Mutational analysis of a nanobody designed against ribonuclease P protein

The target was the ribonuclease P protein component from Flavobacteriales.

Target sequence: MSPTFRKNERLTAPQVMEKLFSEGQSVKQYPFRLHWYSGPEVTQPFQVALSVPKRKVNRAVRRNRIKRKMREAYRLHKEEWLGQVQEPTAAMIVYLDSEDRPLEELERKICVLFEAFLQQQAEREK

Starting nanobody, numbered sequentially along the chain: QVQLVESGGGLVQAGDSLRLACAASGITDNTYIMGWFRQAPGKEREYIARISGEVGFAYYADSVKGRYTISRDNAKNTAYLQMNSLKPEDTANYYCAATRSYSNLGLVSGWSYWGQGTQVTVSS

Predicted complex (target, then binder):
Amino acid sequence: MSPTFRKNERLTAPQVMEKLFSEGQSVKQYPFRLHWYSGPEVTQPFQVALSVPKRKVNRAVRRNRIKRKMREAYRLHKEEWLGQVQEPTAAMIVYLDSEDRPLEELERKICVLFEAFLQQQAEREK
Amino acid sequence: QVQLVESGGGLVQAGDSLRLACAASGITDNTYIMGWFRQAPGKEREYIARISGEVGFAYYADSVKGRYTISRDNAKNTAYLQMNSLKPEDTANYYCAATRSYSNLGLVSGWSYWGQGTQVTVSS
Repeated sequence: MSPTFRKNERLTAPQVMEKLFSEGQSVKQYPFRLHWYSGPEVTQPFQVALSVPKRKVNRAVRRNRIKRKMREAYRLHKEEWLGQVQEPTAAMIVYLDSEDRPLEELERKICVLFEAFLQQQAEREK
Repeated sequence: QVQLVESGGGLVQAGDSLRLACAASGITDNTYIMGWFRQAPGKEREYIARISGEVGFAYYADSVKGRYTISRDNAKNTAYLQMNSLKPEDTANYYCAATRSYSNLGLVSGWSYWGQGTQVTVSS
């Protein structure tokens, strides 16, 4: 069975999303930024939302295509990282570019992004 | 074009430390992941550690966690493997490898370039 991306792995709770931006931290690995938050309201081991802002990519068809690629990149590689997340975490991955990019590039960049997140989370725990 | 040359192997006693180096040429950016494998006599080549170029994030196989440390110097295009508390079962030929892909990194097939190896022998 190939890796999945189930509903309980998706961040949808508005109050957690609000805390993510008001109290969370972030890492940047262009074309992505990851915001993350690990407060007591976070009950699942890891939940993520994927965002392609209208102000960056104004055509809905293109936004949806980029988001599908981001979801696929996350789904294919998440197992290498999730075992290293140190506390229950809510995250949002934001696309920062206006241009579409090949899936292979997005896969590499999402892996680098998560390495940066894990490093930042580990440094906070010290 | 991409060439990897290991150095630093040798004969040591149990409990000793040893530092391996892997010098890379033909790698012109920091998108390559560098890693180490080893092959003991009569065994398959075994993944032991890797380090990403862009973040410098290190991963370790369970067999070496806590005893080995991987590092890299991107200015010199060189990866290092510090091996501490060496045991006779660490005796192996140690291979450096490199790839740009995050696929199958625990397997030989996930790596695009290989060095010739450097022998480490640990006597009891």

All structures and binding effects described here were predicted by computation, and none was measured.

The first variant, T31W in CDR1, ranked lower than the starting design, which remained the incumbent, or best design so far. Thr31 had packed against the target's Arg108, and tryptophan did the same. An indole ring can stack on arginine, but here the added bulk found no new partner.

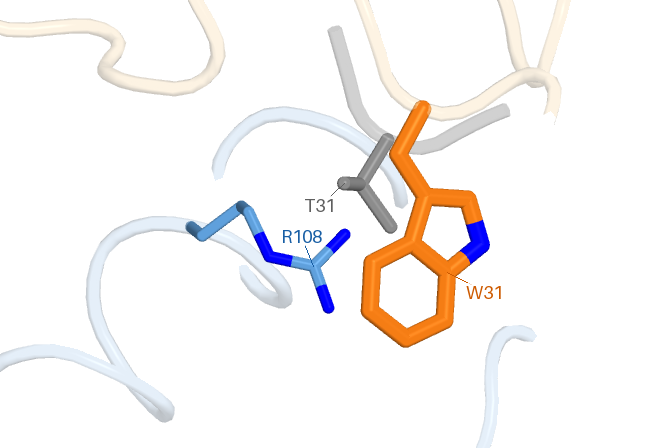
T31W beside target Arg108, with the old side chain in gray, the new one in orange and target residues in blue. Only one of the repeated predictions is pictured each time, with dashes for its possible hydrogen bonds; some don't hold up in repeat predictions, and the text doesn't count them.

N104G, in CDR3, also gave a poorer predicted binder. Neither asparagine nor glycine touched the target consistently, yet the salt bridge from the nanobody's Arg50 to target Glu80 disappeared. Glycine may have loosened the loop and disturbed its surroundings.

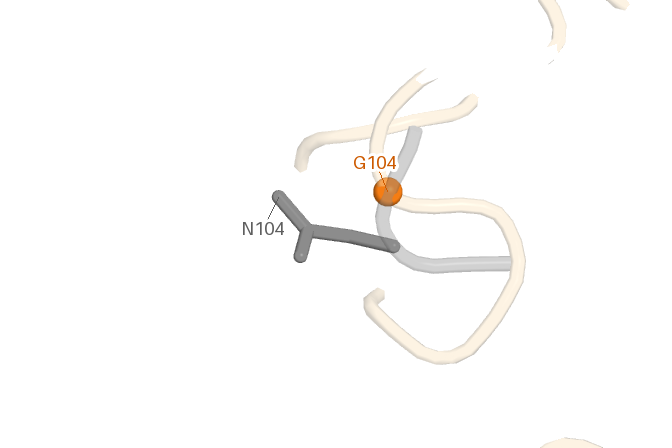
N104G, with no target residue near enough to be drawn.

Combining V55P in CDR2 with G106R in CDR3 produced a variant that ranked far lower. Val55 had rested on the target's helical Glu115 and Ala116, while Gly106 had no stable contact. The variant could not be placed reliably on the target. Proline restricts the backbone and may have distorted CDR2, although the pair did not separate the two effects.

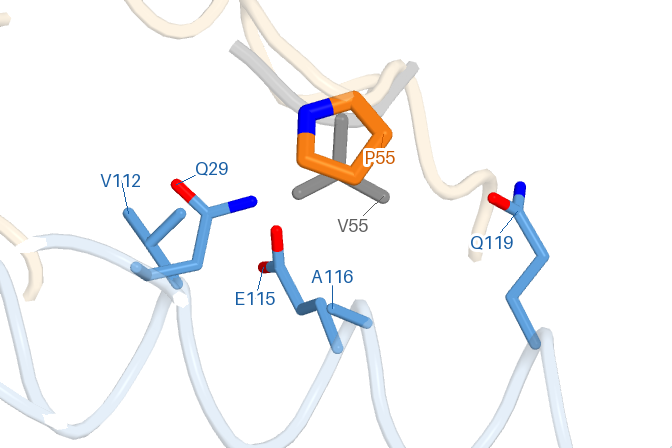
V55P laid onto the incumbent's pose, near target Val112, Glu115, Ala116 and Gln119.

The triple variant T31W, S52Y and L105R was predicted to bind much more weakly, and its position was uncertain. Besides repeating the tryptophan, it removed the hydrogen bond from Ser52 in CDR2 to target Glu115 and put a charge where Leu105 in CDR3 had grazed target Glu80. Tyrosine may have been too large for the serine's place.

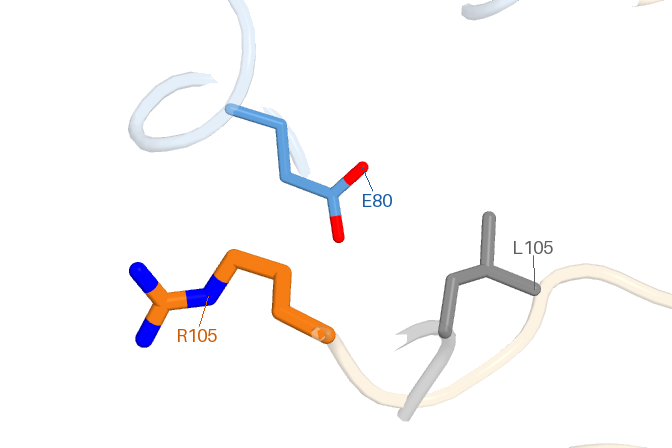
L105R laid onto the incumbent's pose, beside target Glu80.

Y102F with L105M was a far poorer predicted binder, with no dependable binding arrangement. Tyr102 in CDR3 had packed against the target's Arg108, Cys111, Val112 and Glu115 and hydrogen-bonded to Glu115. Phenylalanine keeps the ring but cannot form that bond, a plausible cause of the decline, though methionine at the marginal position 105 may have contributed.

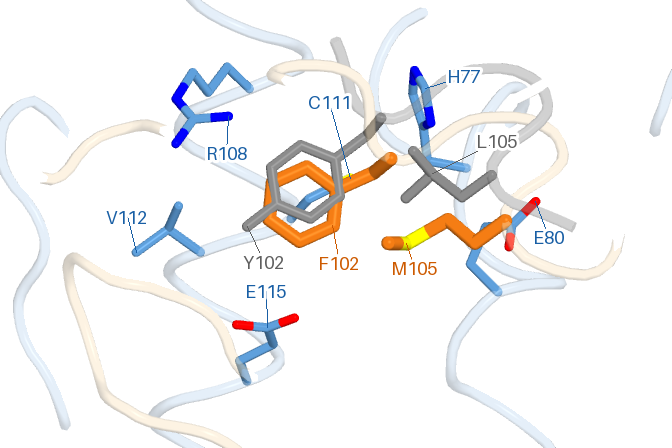
Y102F and L105M among target His77, Glu80, Arg108, Cys111, Val112 and Glu115.

S52K and F57H, both in CDR2, together ranked much lower and left the complex ill defined. Phe57 had lain across the target's Gln84, Glu115, Leu118 and Gln119, a surface that a smaller, more polar histidine would probably cover less well. Lysine could in principle pair with Glu115, but is much longer than the serine that had bonded there.

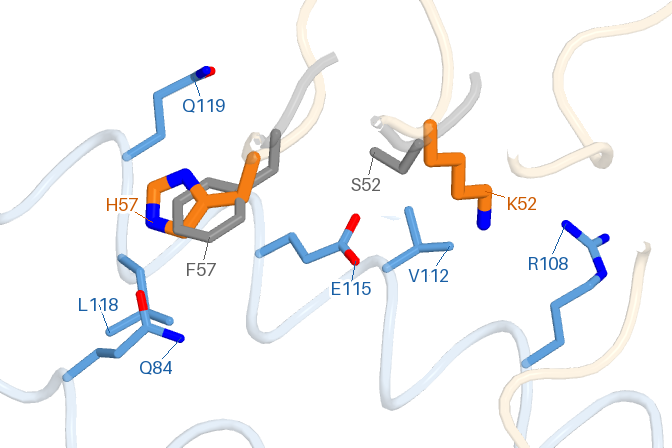
F57H and S52K laid onto the incumbent's pose, near target Gln84, Glu115, Leu118 and Gln119.

Predicted binding was also far weaker with Y59F in CDR2 and Y102G. Both tyrosines had hydrogen-bonded to target Glu115, so the pair removed two donors along with the broad packing of the ring at 102. No trustworthy pose remained to show which loss mattered more.

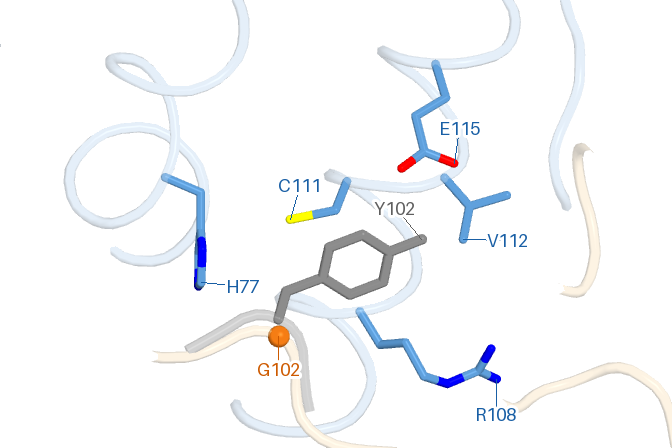
Y102G laid onto the incumbent's pose, facing target Arg108, Cys111, Val112 and Glu115.

Three CDR3 mutations, Y102N, S103D and L105Y, gave a much poorer predicted binder whose placement was unresolved. Ser103 and Leu105 had only brushed target His77 and Glu80, respectively. Asparagine probably lacked the reach and surface of Tyr102, and aspartate added negative charge to a loop already close to two target glutamates.

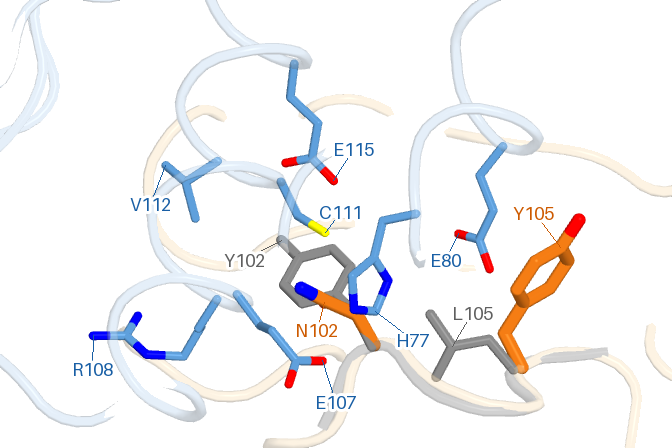
Y102N and L105Y laid onto the incumbent's pose, near target His77, Glu80, Arg108 and Glu115.

The variant carrying T31E and the CDR3 mutation R100Q ranked far lower. Thr31 had packed on target Arg108, and Arg100 had made only glancing contact with it. Adding an acid and removing a base near an arginine might seem favorable, yet no convincing complex emerged. The earlier contacts did not explain this result.

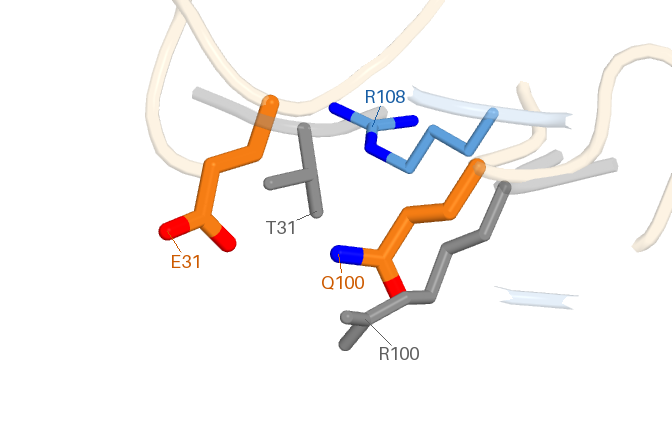
T31E and R100Q beside target Arg108.

Y59H gave a better predicted binder and became the incumbent. Tyr59 had packed against and hydrogen-bonded to target Glu115, whereas histidine only skimmed target Gln84. Meanwhile, the nanobody's Val55 gained packing on target Gln119. The smaller ring may have let CDR2 settle differently, and this particular bond to Glu115 appeared dispensable.

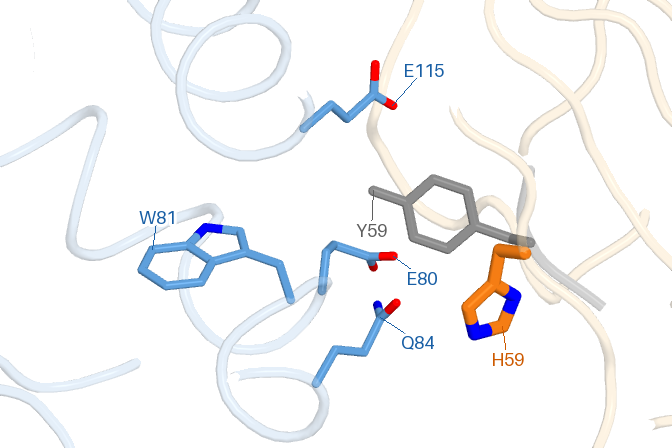
Y59H near target Glu80, Trp81, Gln84 and Glu115.

Added to that design, T31K and G106R were predicted to tighten binding, and both were carried forward. Arg106 formed a salt bridge with target Glu80, where glycine had offered no lasting contact. Lys31 preserved the packing on target Arg108 but brought two positive charges close together. The new bridge was the likelier source of the gain, though neither mutation was tested alone. In hindsight, proline looked the more probable liability in the earlier pairing of V55P with G106R.

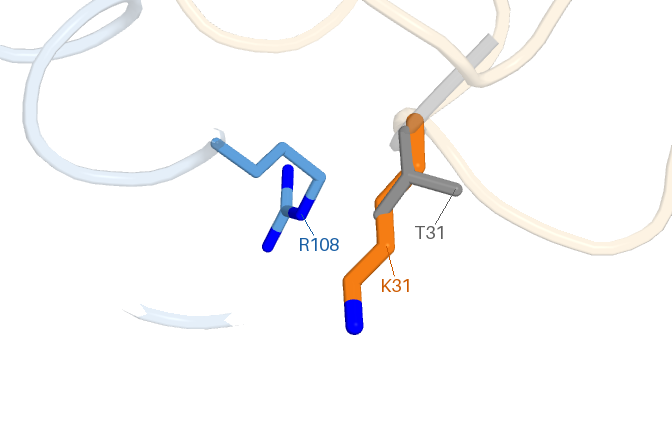
T31K beside target Arg108.

R50E with E54G, both in CDR2, ranked far below the new incumbent and could not be positioned with confidence. Arg50 had paired with target Glu80, while Glu54 had bridged to target Arg108 and Lys109 and packed on Val112. The mutations thus set an acid opposite an acid and deleted the partner of two bases, presumably undoing charge complementarity on both sides of the site.

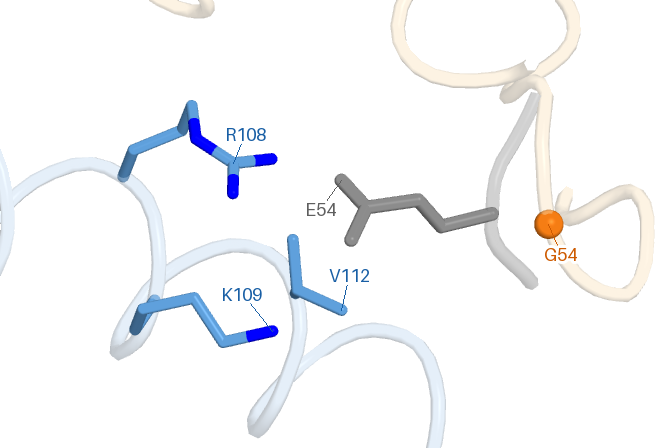
E54G laid onto the incumbent's pose, near target Arg108, Lys109 and Val112.

N30D, V55I and G56R together ranked higher, and this variant took over as the incumbent. Like valine, Ile55 packed on target Glu115 and Ala116 and made a backbone hydrogen bond to Gln119, but its side chain met Val112 in place of Gln119. The nanobody's Phe57 shifted its packing from Gln84 to Gln119. Position 30 in CDR1 still had no persistent contact, and Arg56, like glycine, hardly reached Gln119. Better hydrophobic coverage by isoleucine was a reasonable explanation, but was not isolated.

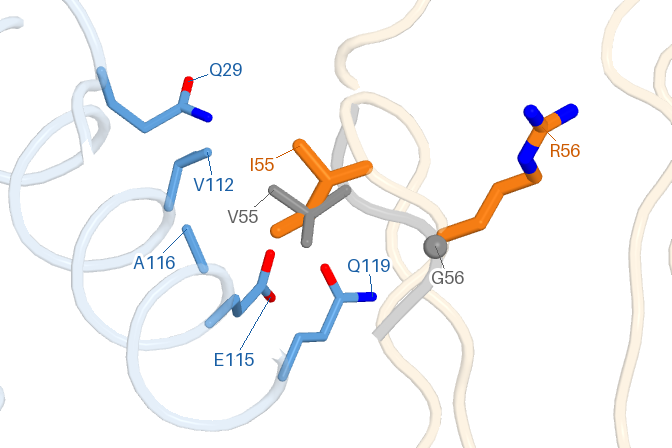
V55I and G56R near target Val112, Glu115, Ala116 and Gln119.

A far poorer predicted binder resulted from R56V, F57P and Y102H, with no reliable model of the complex. Arg56 had been peripheral, but Phe57 had covered target Glu115, Leu118 and Gln119, and the contacts of Tyr102 by then included target Trp81. Replacing both large rings probably removed much of the packing, and proline may also have strained CDR2.

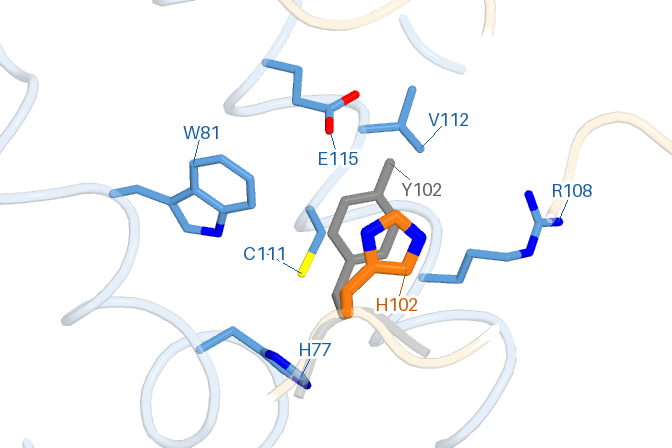
Y102H laid onto the incumbent's pose, among target Trp81, Arg108, Cys111, Val112 and Glu115.

Y102R alone was predicted to bind much more weakly. Arginine formed a salt bridge with target Glu115, made a backbone hydrogen bond to His77 and kept the packing on Cys111. However, the tyrosine's packing on Trp81, Arg108, Val112 and Glu115 was lost, as was the bridge from the nanobody's Glu54 to target Lys109. A complementary charge apparently could not replace a well-fitted aromatic ring.

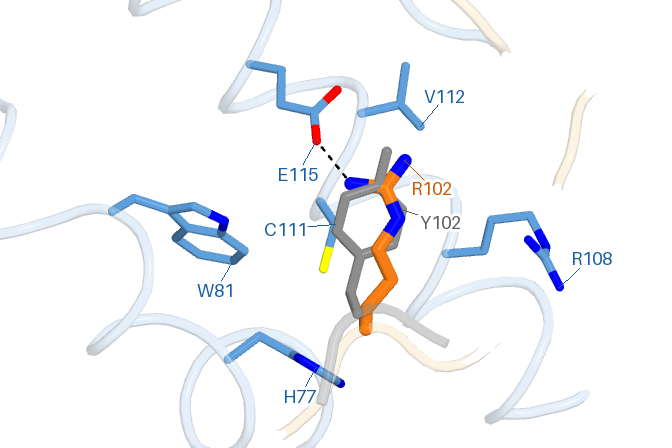
Y102R among target His77, Trp81, Arg108, Cys111, Val112 and Glu115.

Pairing S52K with S103Q lowered the ranking sharply and left the binding mode in doubt. Ser52 had hydrogen-bonded to target Glu115, whereas Ser103 had scarcely met target His77. Every variant with a larger residue at 52 had fared badly, suggesting limited room there, although each carried other mutations.

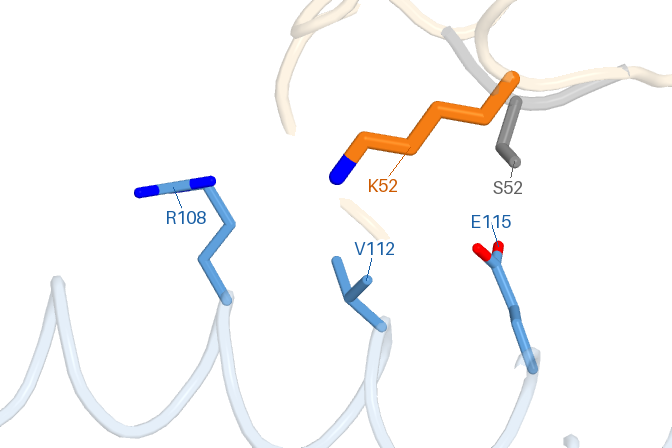
S52K laid onto the incumbent's pose, near target Arg108, Val112 and Glu115.

K31S and I33N, both in CDR1, ranked far lower. Serine relieved the like-charge proximity to target Arg108 but also lost the packing. Asn33 lightly touched target Glu115, where isoleucine had made no regular contact. The nanobody's Arg50 switched from Glu80 to Glu115, and Arg106 lost its bridge to Glu80 as well. Ile33 may have supported the interface indirectly, though the loss of Lys31 could also have been responsible.

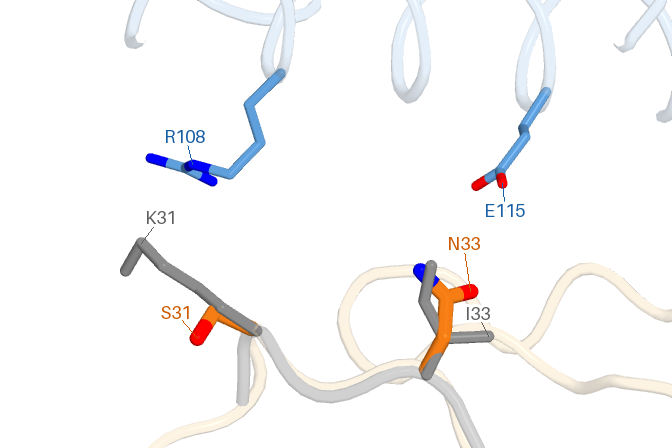
K31S and I33N near target Arg108 and Glu115.

The best design overall therefore carried N30D, T31K, V55I, G56R, Y59H and G106R. It ranked far higher than the starting nanobody, and its interface was predicted with confidence.

Final sequence: QVQLVESGGGLVQAGDSLRLACAASGITDDKYIMGWFRQAPGKEREYIARISGEIRFAHYADSVKGRYTISRDNAKNTAYLQMNSLKPEDTANYYCAATRSYSNLRLVSGWSYWGQGTQVTVSS

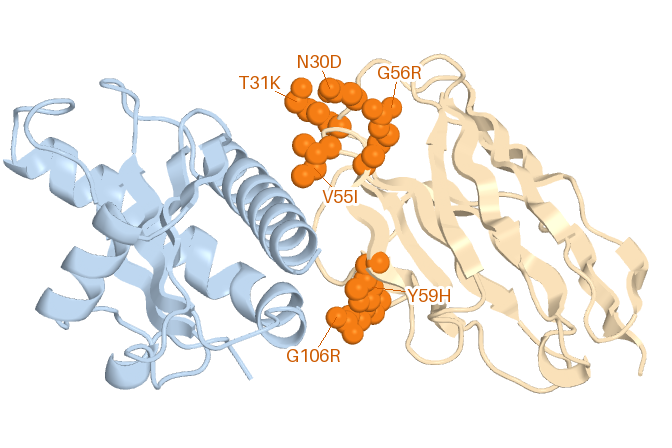
The final complex, with the target in pale blue, the nanobody in pale orange and side chains that differ from the start as orange spheres.

Taken together, the predictions favored a binder that covered the target's helical surface from Arg108 to Gln119 with CDR2 and CDR3 and matched the charges around it. The clearest preference was for tyrosine at nanobody position 102, packing broadly while hydrogen-bonding to target Glu115. Mostly on the evidence of combined mutations, they also favored a small hydrogen-bond donor at 52, a branched hydrophobic residue at 55 over target Val112 and Ala116, and phenylalanine at 57 against Leu118. Arginines at 50 and 106 suited target Glu80, and glutamate at 54 suited Arg108 and Lys109. Histidine, which finally packed on target Gln84, was preferred to tyrosine at 59, and lysine at 31 was tolerated beside Arg108.

The predictions argued against replacing Tyr102, enlarging Ser52, introducing proline at 55 or 57, and removing the charge pairs. They also counseled care at nanobody Ile33 and Asn104, which made no stable target contact themselves, since variants that changed them lost salt bridges to target Glu80.